Tuning a nanobody against a Pyrobaculum cyclophilin-like protein

The starting design is a 123-residue nanobody with no reliably predicted way of sitting on its target, a cyclophilin TM1367-like domain-containing protein from Pyrobaculum. All structures and outcomes here are computed rather than measured, and real binding may differ.

Target sequence: MEFSLAVVDVTNDMPNVIKLKGDVEATIELPLEKLGVVFSVGDRLKLVLQKEKDQDLNKYKVYAWGIVYYVGNGMTRISIGGLQLDIMKELPLKAGEKIYVGIL

Starting binder: EVQLVESGGGVVQPGRSLRLSCAASGFTLSDSVMHWVRQAPGKGLEWIGNIGSDGRTLYNPSLKSLVTISRDDSTNTLYLQMNSLRAEDTAIYYCARQPDPFQVSDDDGKLYWGKGTLVTVSS

Predicted complex (target, then binder):
């Protein structure tokens, strides 16, 4: 699954929270300083969700894995090591399922 | 070596509370993200919640009012507090360790599971 999104807000509080709009609305918490990455309002990106690890990780700006913990009420919620990814769409995923998360 | 041992399960009456323990050895709990997951008879796995290395908790929204995850770093023990137990809470409860999710390699992406502890809610 891929979503073409634009960054519409970035908070610099702990955790860093990035709001995204485009194909869906999404919010992702990331440890930007630890990852050595920068996101700015207006940046365009692709959010990639895959059930299997990608073979070529070098193309990703961010690559991680998490656990789907909720699908319902028009949303999908994923925990990335305690950091939250919310997608405002019910994806064909199940709670308890491992998911790889990439940002291009 | 890395081990996770759950305890505190057993038979409990509906409406009661129960605290489960997960004793960890071979690693420091506060260096990992720790999860609680359960499996009811004949059902798939259900994620309960996690606690991050910073102590932040996230919960399955359908269980959020019923459960609390905590950690005692002095004893390297993870806890799951469950309140107002119901028959549908009957399950095997597992604690699980998640390695750094941003270190993706051949060995990363796996949860490391305990053996589980059975909770039966019955009168």
């Amino acid at each position: 699954m891929e979503f073409s999104l634009a960054v519409v807000d970035v908070t610099n509080d702990m955790p860093n929270v990035i709001k995204l709009k485009g194909d869906v609305e999404a919010t992702i918490e990331l440890p930007l300083e630890k990852l050595g990455v920068v996101f700015s309002v207006g940046d365009r990106l692709k959010l990639v969700l895959q059930k299997e690890k990608d073979q070529d990780l070098n193309k990703y700006k961010v690559y991680a894995w998490g656990i789907v913990y909720y699908v319902g009420n028009g949303m999908t919620r994923i925990s990335i090591g305690g950091l939250q990814l919310d997608i405002m769409k019910e994806l064909p995923l199940k709670a308890g399922e491992k998911i790889y998360v990439g940002i291009l | 070596e890395v081990q996770l041992v759950e305890s505190g399960g057993g038979v409990v009456q509906p409406g009661r509370s129960l605290r489960l323990s997960c004793a960890a050895s071979g690693f420091t709990l506060s260096d990992s993200v720790m999860h609680w997951v359960r499996q009811a008879p004949g059902k798939g796995l259900e994620w309960i919640g996690n606690i991050g290395s910073d102590g932040r908790t996230l919960y399955n929204p359908s269980l959020k009012s019923l459960v609390t995850i905590s950690r005692d770093d002095s004893t390297n023990t993870l806890y799951l507090q469950m309140n107002s137990l119901r028959a549908e809470d009957t399950a095997i409860y597992y604690c699980a360790r998640q390695p750094d999710p941003f270190q993706v390699s051949d060995d990363d992406g796996k949860l490391y599971w305990g053996k589980g502890t059975l909770v039966t809610v019955s009168s």

Residues are numbered sequentially along each chain, without an antibody numbering scheme. Every change is in the binder, whose three binding loops are CDR1, CDR2 and CDR3. Each variant is built on and compared with the baseline, the best design so far.

The first variant is L58→N/Q98→H, in CDR2 and CDR3. With the starting placement uncertain, neither old residue has contacts to report. Here's my read on the prediction: probably a loss in affinity. The variant finds no clear placement either, so there is no structural explanation, and the baseline stays.

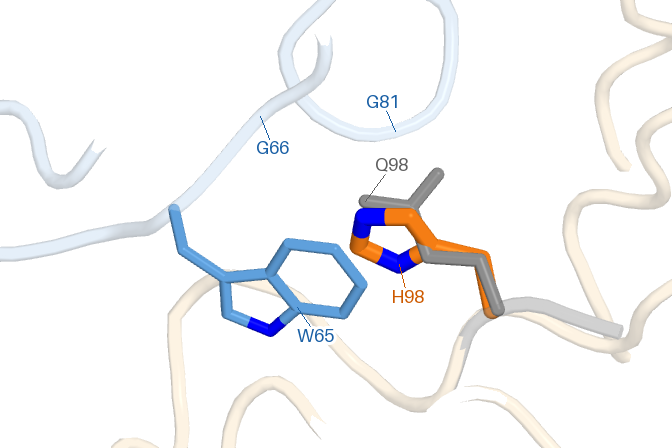
Q98→H, with the old side chain in gray, the new one in orange, and target W65, G66 and G81 in blue. The close-ups each come from a single predicted structure, whose polar contacts are dashed; the discussion ignores those that don't recur across predictions.

R56→N trades a long, positive CDR2 side chain, its partners unknown, for a short, neutral one. The way I see it, this is a predicted loss for binding. The binder's position remains unresolved, leaving the cause open, and R56 is kept.

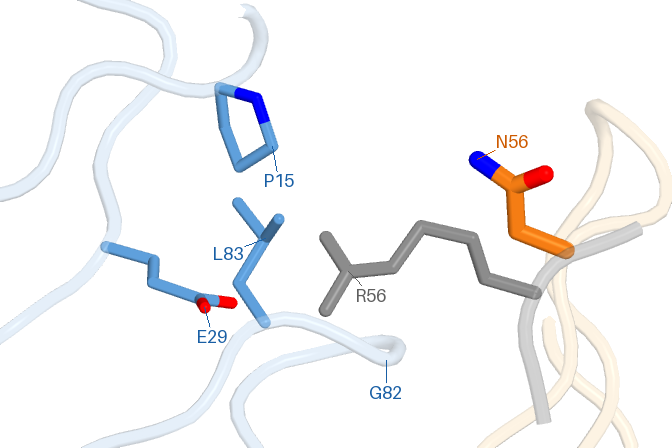
R56→N, shown with target P15, E29, G82 and L83.

V104→L/G109→V enlarges two CDR3 residues, again with no dependable contacts beforehand. If this pair is introduced, binding is expected to improve.

The binder now takes a definite position. Its L104 rests against target L57, Y63, A64 and W65, while its V109 lies against target W65 and Y100 and makes a backbone hydrogen bond to target K98. Extra hydrocarbon plausibly suits this aromatic-rich patch, though neither change can take the credit alone. Both enter the baseline.

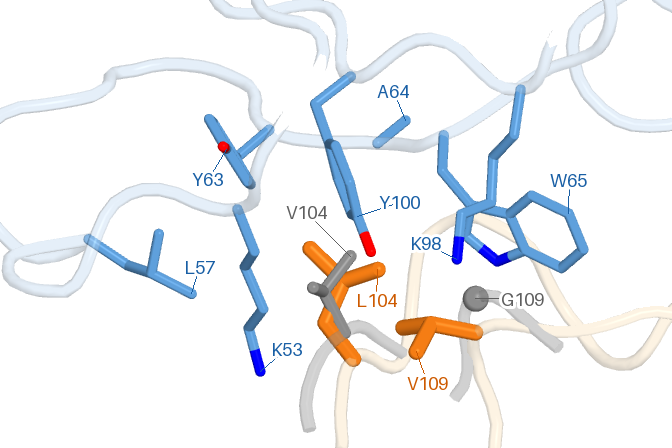
V104→L/G109→V, shown with target L57, Y63, A64, W65, K98 and Y100.

V109→I adds one carbon to the valine that meets target W65, K98 and Y100. Its predicted affinity class: improved. Isoleucine keeps the W65 contact and the backbone bond to K98 but no longer touches Y100, and binder F102 loses contact with target I80. These contacts don't explain the gain. I109 is carried forward.

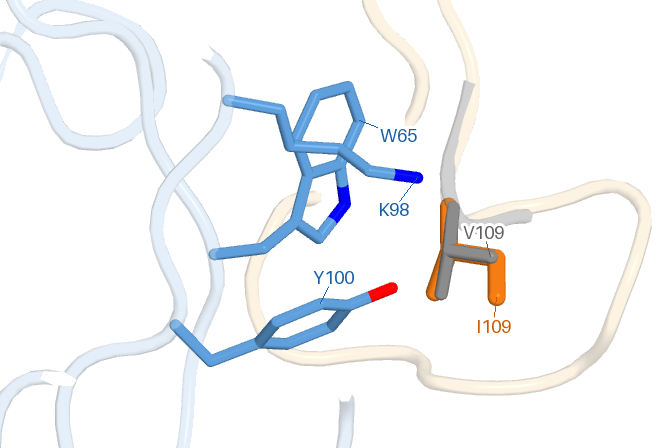
V109→I, shown with target W65, K98 and Y100.

Next is L29→I/L58→R. Binder L29, in CDR1, has no consistent contact with the target, while L58 sits against target Y69, S79 and Q84. My read on the computed result: probably a loss in affinity.

I29 stays out of the interface. R58 forms a salt bridge with target E29 and both touches and hydrogen-bonds to Q84, but gives up Y69 and S79. That may be a poor trade here, although the CDR1 change could also contribute. Neither is kept.

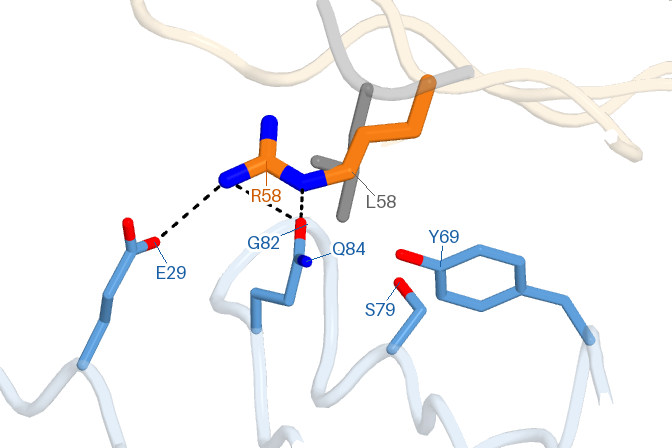
L58→R, shown with target E29, Y69, S79 and Q84.

L58→R/K110→R replaces the same leucine along with a CDR3 lysine that only grazes target W65. As I see it, this is a large predicted loss for binding, and the baseline stands.

R58 again pairs with target E29 and touches Q84, and R110 still only brushes W65. Binder V33 gains contact with target G82, binder Q98 hydrogen-bonds to the backbone of target G81, and binder L104 leaves target L57. Nothing here clearly accounts for the size of the drop.

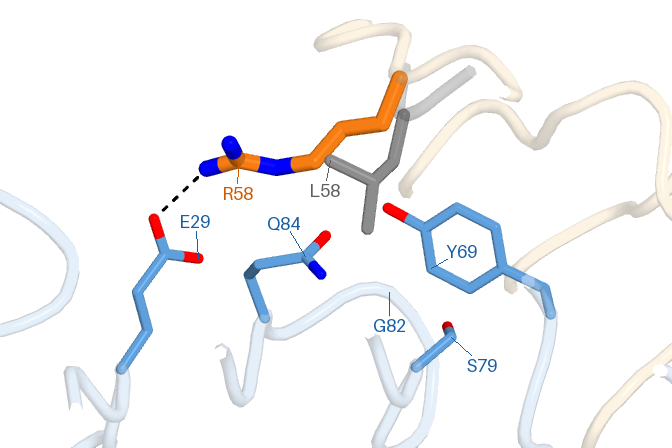
L58→R, with target E29, Y69, S79, G82 and Q84 drawn.

L58→R now comes alone, replacing the leucine against target Y69, S79 and Q84. With this change in the binder, binding is expected to weaken.

Arginine makes its salt bridge to target E29 and a hydrogen bond to Q84. Binder V33 again gains target G82, and binder L104 loses target L57. Charged groups must shed water to pair up, so in this setting the new bonds may not repay the lost leucine packing. The steeper fall of the previous variant suggests that K110→R added a cost. The baseline keeps L58.

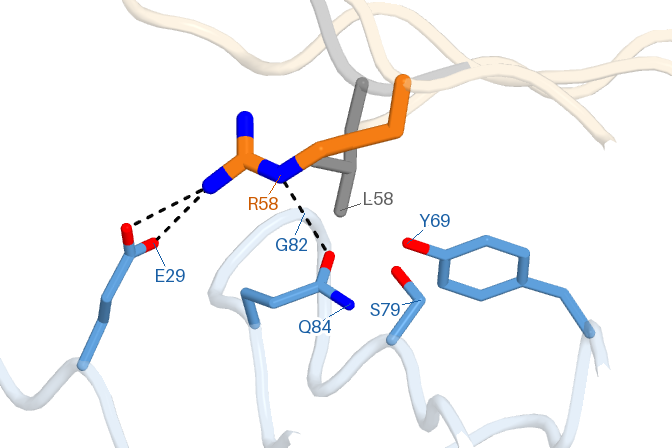
L58→R, alongside target E29, Y69, S79 and Q84.

Q98→S shortens a CDR3 glutamine that leans on target W65. Predicted affinity class: severely compromised. The binder no longer has a dependable placement. Serine may be too short to support the loop against the tryptophan, and the change is dropped.

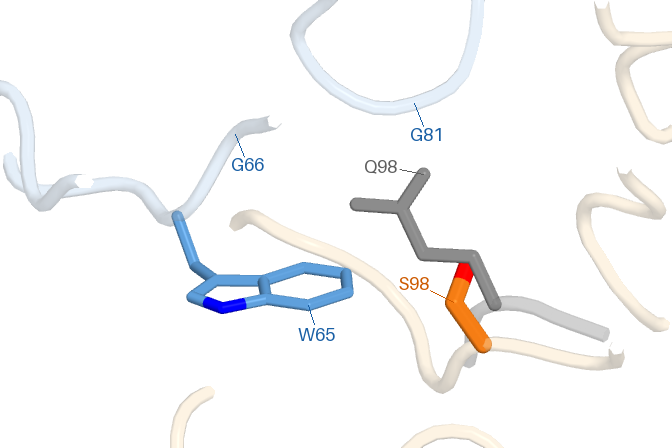
Q98→S, shown with target W65, G66 and G81.

V33→I/L111→I alters a CDR1 valine resting on target G81 and a CDR3 leucine touching target W65 and I67. Here's my read on the prediction: probably a large loss in affinity. The binding position becomes uncertain. A bigger residue 33 could crowd the target backbone, or branching closer to the backbone at 111 could spoil the fit, but the pair can't separate these ideas. Both are discarded.

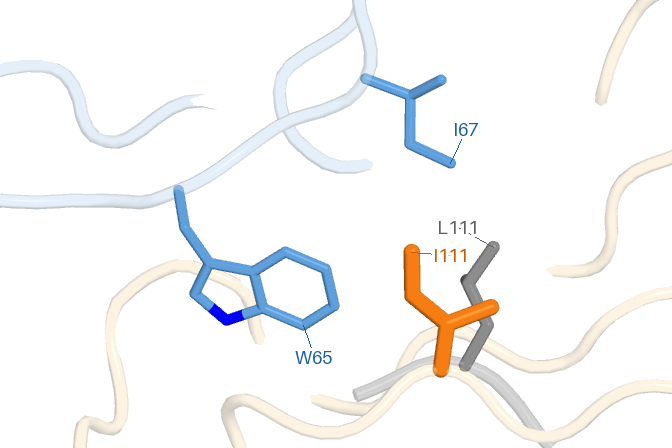
L111→I, shown with target W65 and I67.

In R56→L/F102→V, the old arginine touches target P15 and forms a salt bridge with E29. The old phenylalanine, in CDR3, nestles among target L30, P31, L35, V62, A64 and L83. The way I see it, this is a large loss for modelled binding. No clear pose survives. Removing a charge pair and shrinking a hydrophobic anchor could each be costly, and the baseline is unchanged.

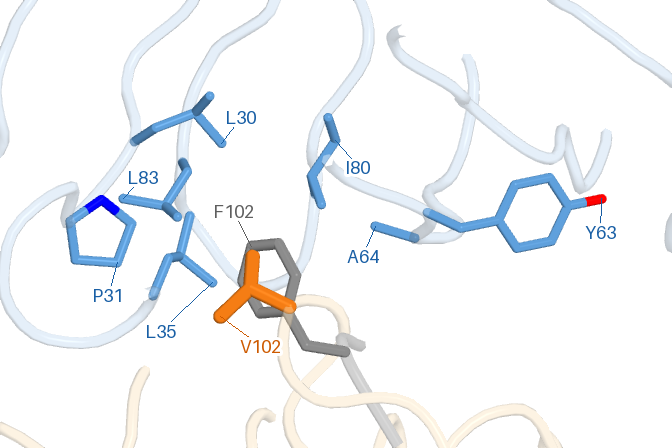
F102→V, shown with target L30, P31, L35, A64 and L83.

F102→M/I109→S replaces that same ring, plus the isoleucine lying on target W65 and backbone-bonded to target K98. If both are introduced, binding is predicted to weaken.

M102 reaches only target L35 and A64, and S109 keeps the backbone bond but loses W65. Binder L58 also parts from target Y69, and binder D100 loses a salt bridge with target K34. Thinner packing at either changed site is a likely cause, and neither change is kept.

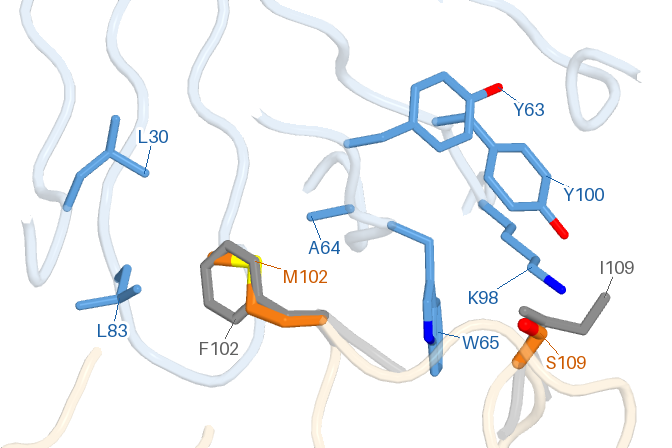
F102→M/I109→S, shown with target L30, A64, W65, L83 and K98.

H35→L/R56→W swaps a CDR1 histidine that skims target I67 and the arginine that meets target P15 and E29. Expected affinity class: severely compromised. The variant cannot be placed with confidence and is set aside. Like asparagine and leucine before it, tryptophan lacks the positive charge that suits target E29, though the histidine change may matter too.

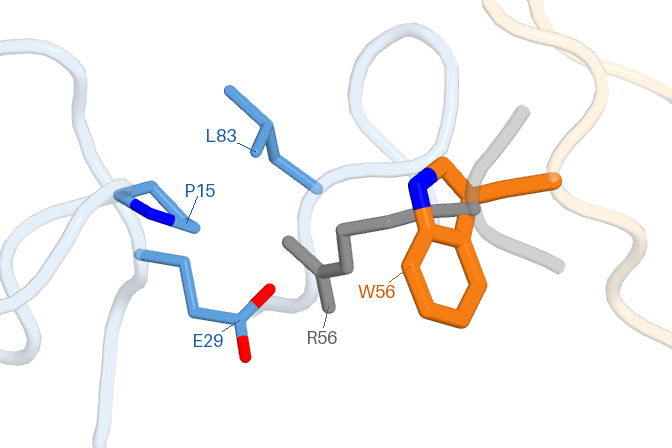
R56→W, shown with target P15, E29 and L83.

P101→M changes a CDR3 proline that fits against target W65, I80 and G81 and shares a backbone-to-backbone hydrogen bond with W65. I read the prediction as a probable large loss in affinity. The binder loses its defined position. Proline's ring restricts the backbone and may hold the loop in shape for that bond, which flexible methionine would do less well. P101 stays.

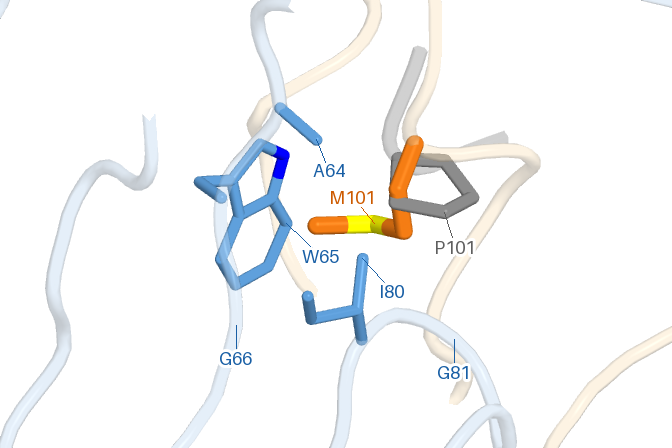
P101→M, shown with target W65, I80 and G81.

V33→A/L58→R trims the valine on target G81 and replaces the leucine on target Y69, S79 and Q84. To my eye, this is a predicted gain for binding, and it becomes the baseline.

A33 still touches G81. R58 pairs with target E29 and contacts Q84, despite lying near the like charge of target R77. Binder Q98 now meets target G81 and hydrogen-bonds to its backbone, and binder W47 reaches target G96. Meanwhile, binder N50 loses a hydrogen bond to target S79, and binder L104 leaves target L57.

Since L58→R alone fares worse on the same baseline, alanine makes the difference in this pairing, perhaps by letting the binder settle closer. It is not tested without the arginine.

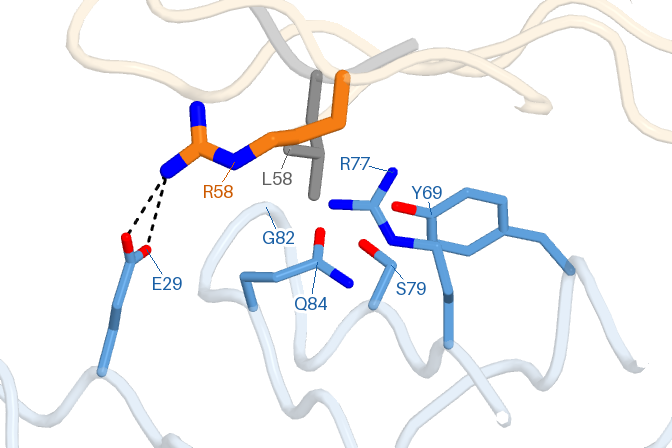
L58→R, shown with target E29, Y69, R77, S79 and Q84.

Q98→D/L111→I changes the glutamine that now touches target W65 and bonds to G81, along with the leucine on target I67. With this pair introduced, binding is expected to weaken sharply. No reliable pose remains, and both are dropped. Aspartate is shorter, charged and unable to donate glutamine's side-chain hydrogen bond, but L111→I also appears in an earlier large loss, so either could be responsible.

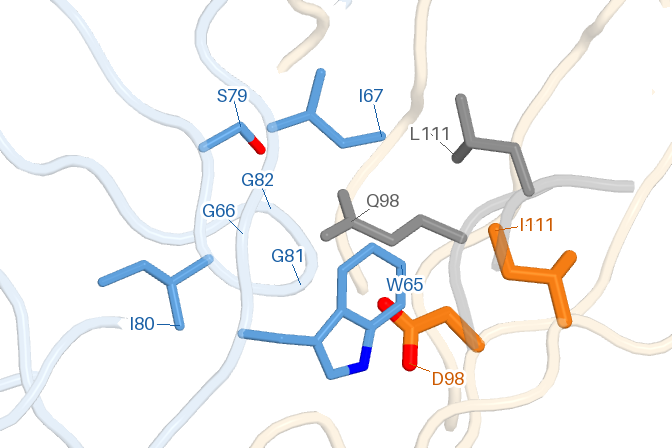
Q98→D/L111→I, shown with target W65, I67, S79 and G81.

I109→E puts a negative charge where isoleucine touches target W65 and makes a backbone bond to target K98. Predicted affinity class: essentially unaltered. Glutamate keeps both interactions and adds a salt bridge with target K53 and a hydrogen bond to target Y100. The cost of taking its charge partly out of water may cancel those additions. The baseline keeps I109.

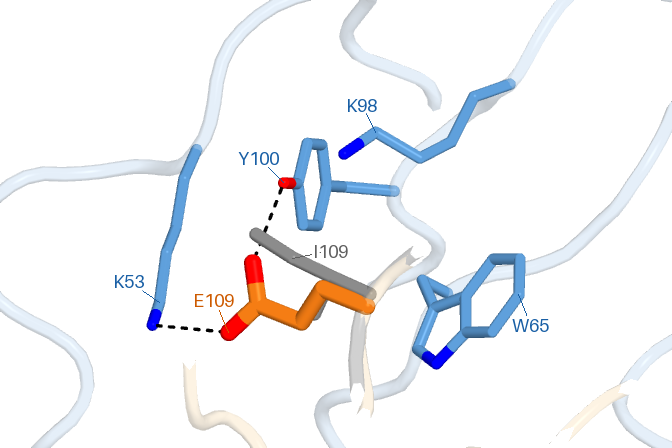
I109→E, shown with target K53, W65, K98 and Y100.

L104→V/I109→G restores two starting residues. L104 contacts target Y63 and A64 and has a backbone bond to target K53, while I109 covers target W65. My read on the modelled result: probably a loss in affinity.

V104 retains leucine's contacts and adds W65, and binder Q98 gains a hydrogen bond to target S79. G109 keeps only the backbone bond to target K98. Glycine's missing side chain and greater flexibility are plausible causes, though it isn't tested alone. The baseline holds.

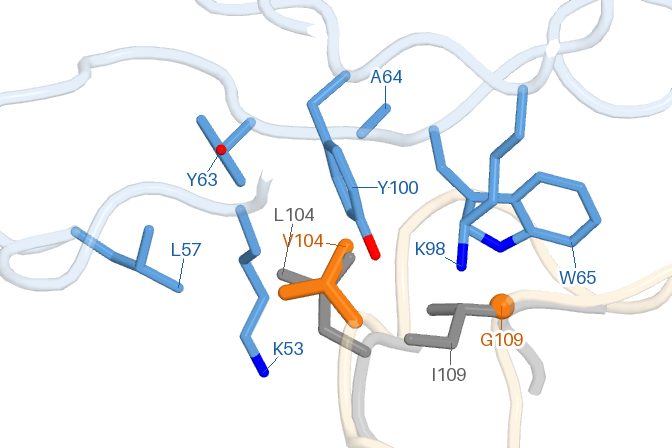
L104→V/I109→G, shown with target K53, Y63, A64, W65 and K98.

R58→L/I109→G reverts the arginine at target E29 and Q84, together with the isoleucine at target W65 and K98. The way I see it, this is a computed loss for binding.

L58 touches Q84 without the salt bridge, and G109 makes only glancing contacts. Binder W47 loses target I67 and G96, and binder D108 loses its backbone bond to target W65, although binder F102 gains target V62 and I80. The interface seems to loosen around both changes, and neither is kept.

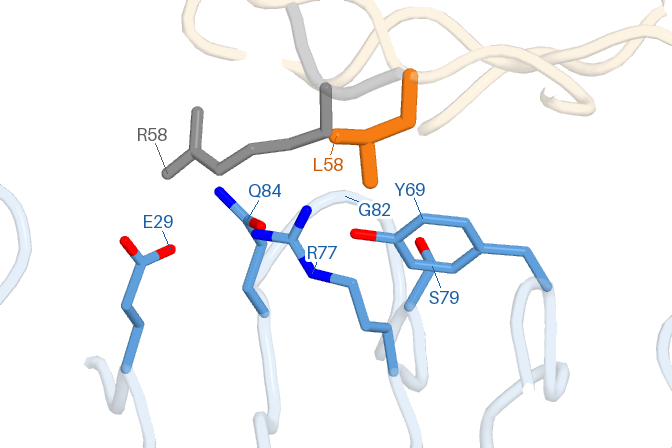
R58→L, shown with target E29, Y69, R77 and Q84.

I109→T puts a smaller, still branched side chain with a hydroxyl in place of the isoleucine at target W65 and K98. If it is introduced, binding is predicted to improve.

Threonine preserves the W65 contact and the backbone bond to K98, and binder N50 gains a hydrogen bond to target Q84. That bond may help, but the local contacts don't show why threonine is preferred. T109 joins the baseline.

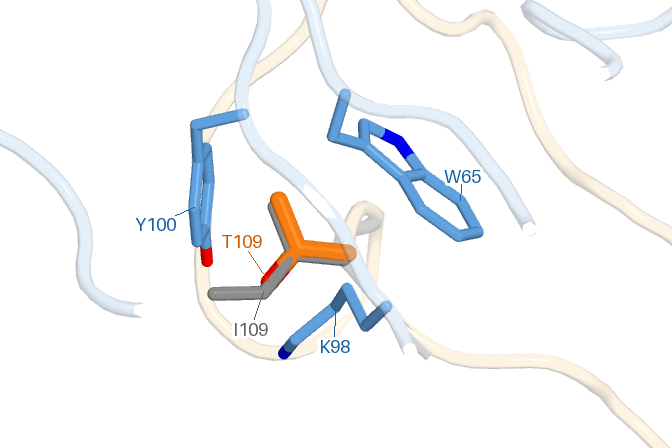
I109→T, shown with target W65, K98 and Y100.

The best design overall is therefore V33→A/L58→R/V104→L/G109→T. It has a confidently modelled interface and is predicted to bind far better than the start.

Final binder: EVQLVESGGGVVQPGRSLRLSCAASGFTLSDSAMHWVRQAPGKGLEWIGNIGSDGRTRYNPSLKSLVTISRDDSTNTLYLQMNSLRAEDTAIYYCARQPDPFQLSDDDTKLYWGKGTLVTVSS

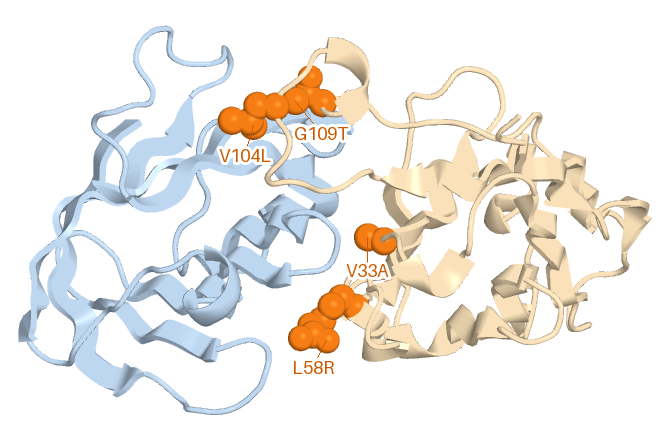
The whole final complex, with the target in pale blue, the binder in pale orange and the side chains that differ from the start as orange spheres.

On this target, the predictions favor a CDR3 fitted closely around target W65. That means glutamine at binder position 98 to reach the backbone of target S79 and G81, proline at 101 bonded to the W65 backbone, and phenylalanine at 102 to fill the hydrophobic patch around target L30, L35 and L83. Leucines at 104 and 111 cover target Y63, A64 and I67. Position 109 does best with a side chain that touches W65 while preserving the backbone bond to target K98. It need not be strongly hydrophobic, and threonine leads those tried.

Outside CDR3, the predictions favor arginines at binder positions 56 and 58 facing target E29, with R58 favored only alongside a small alanine at 33 against target G81. The binder's framework extends the interface, with W47 on target I67, Y69 and G96 and P61 on target Y70.

The predictions argue against shortening binder Q98, replacing P101 or removing the charge at 56. Less directly, since the evidence comes from paired changes, they discourage smaller residues at 102, glycine or serine at 109, arginine at 110 and isoleucine at 33 or 111. They also give no automatic reward for a new salt bridge, whose value appears to depend on how well the surrounding residues fit.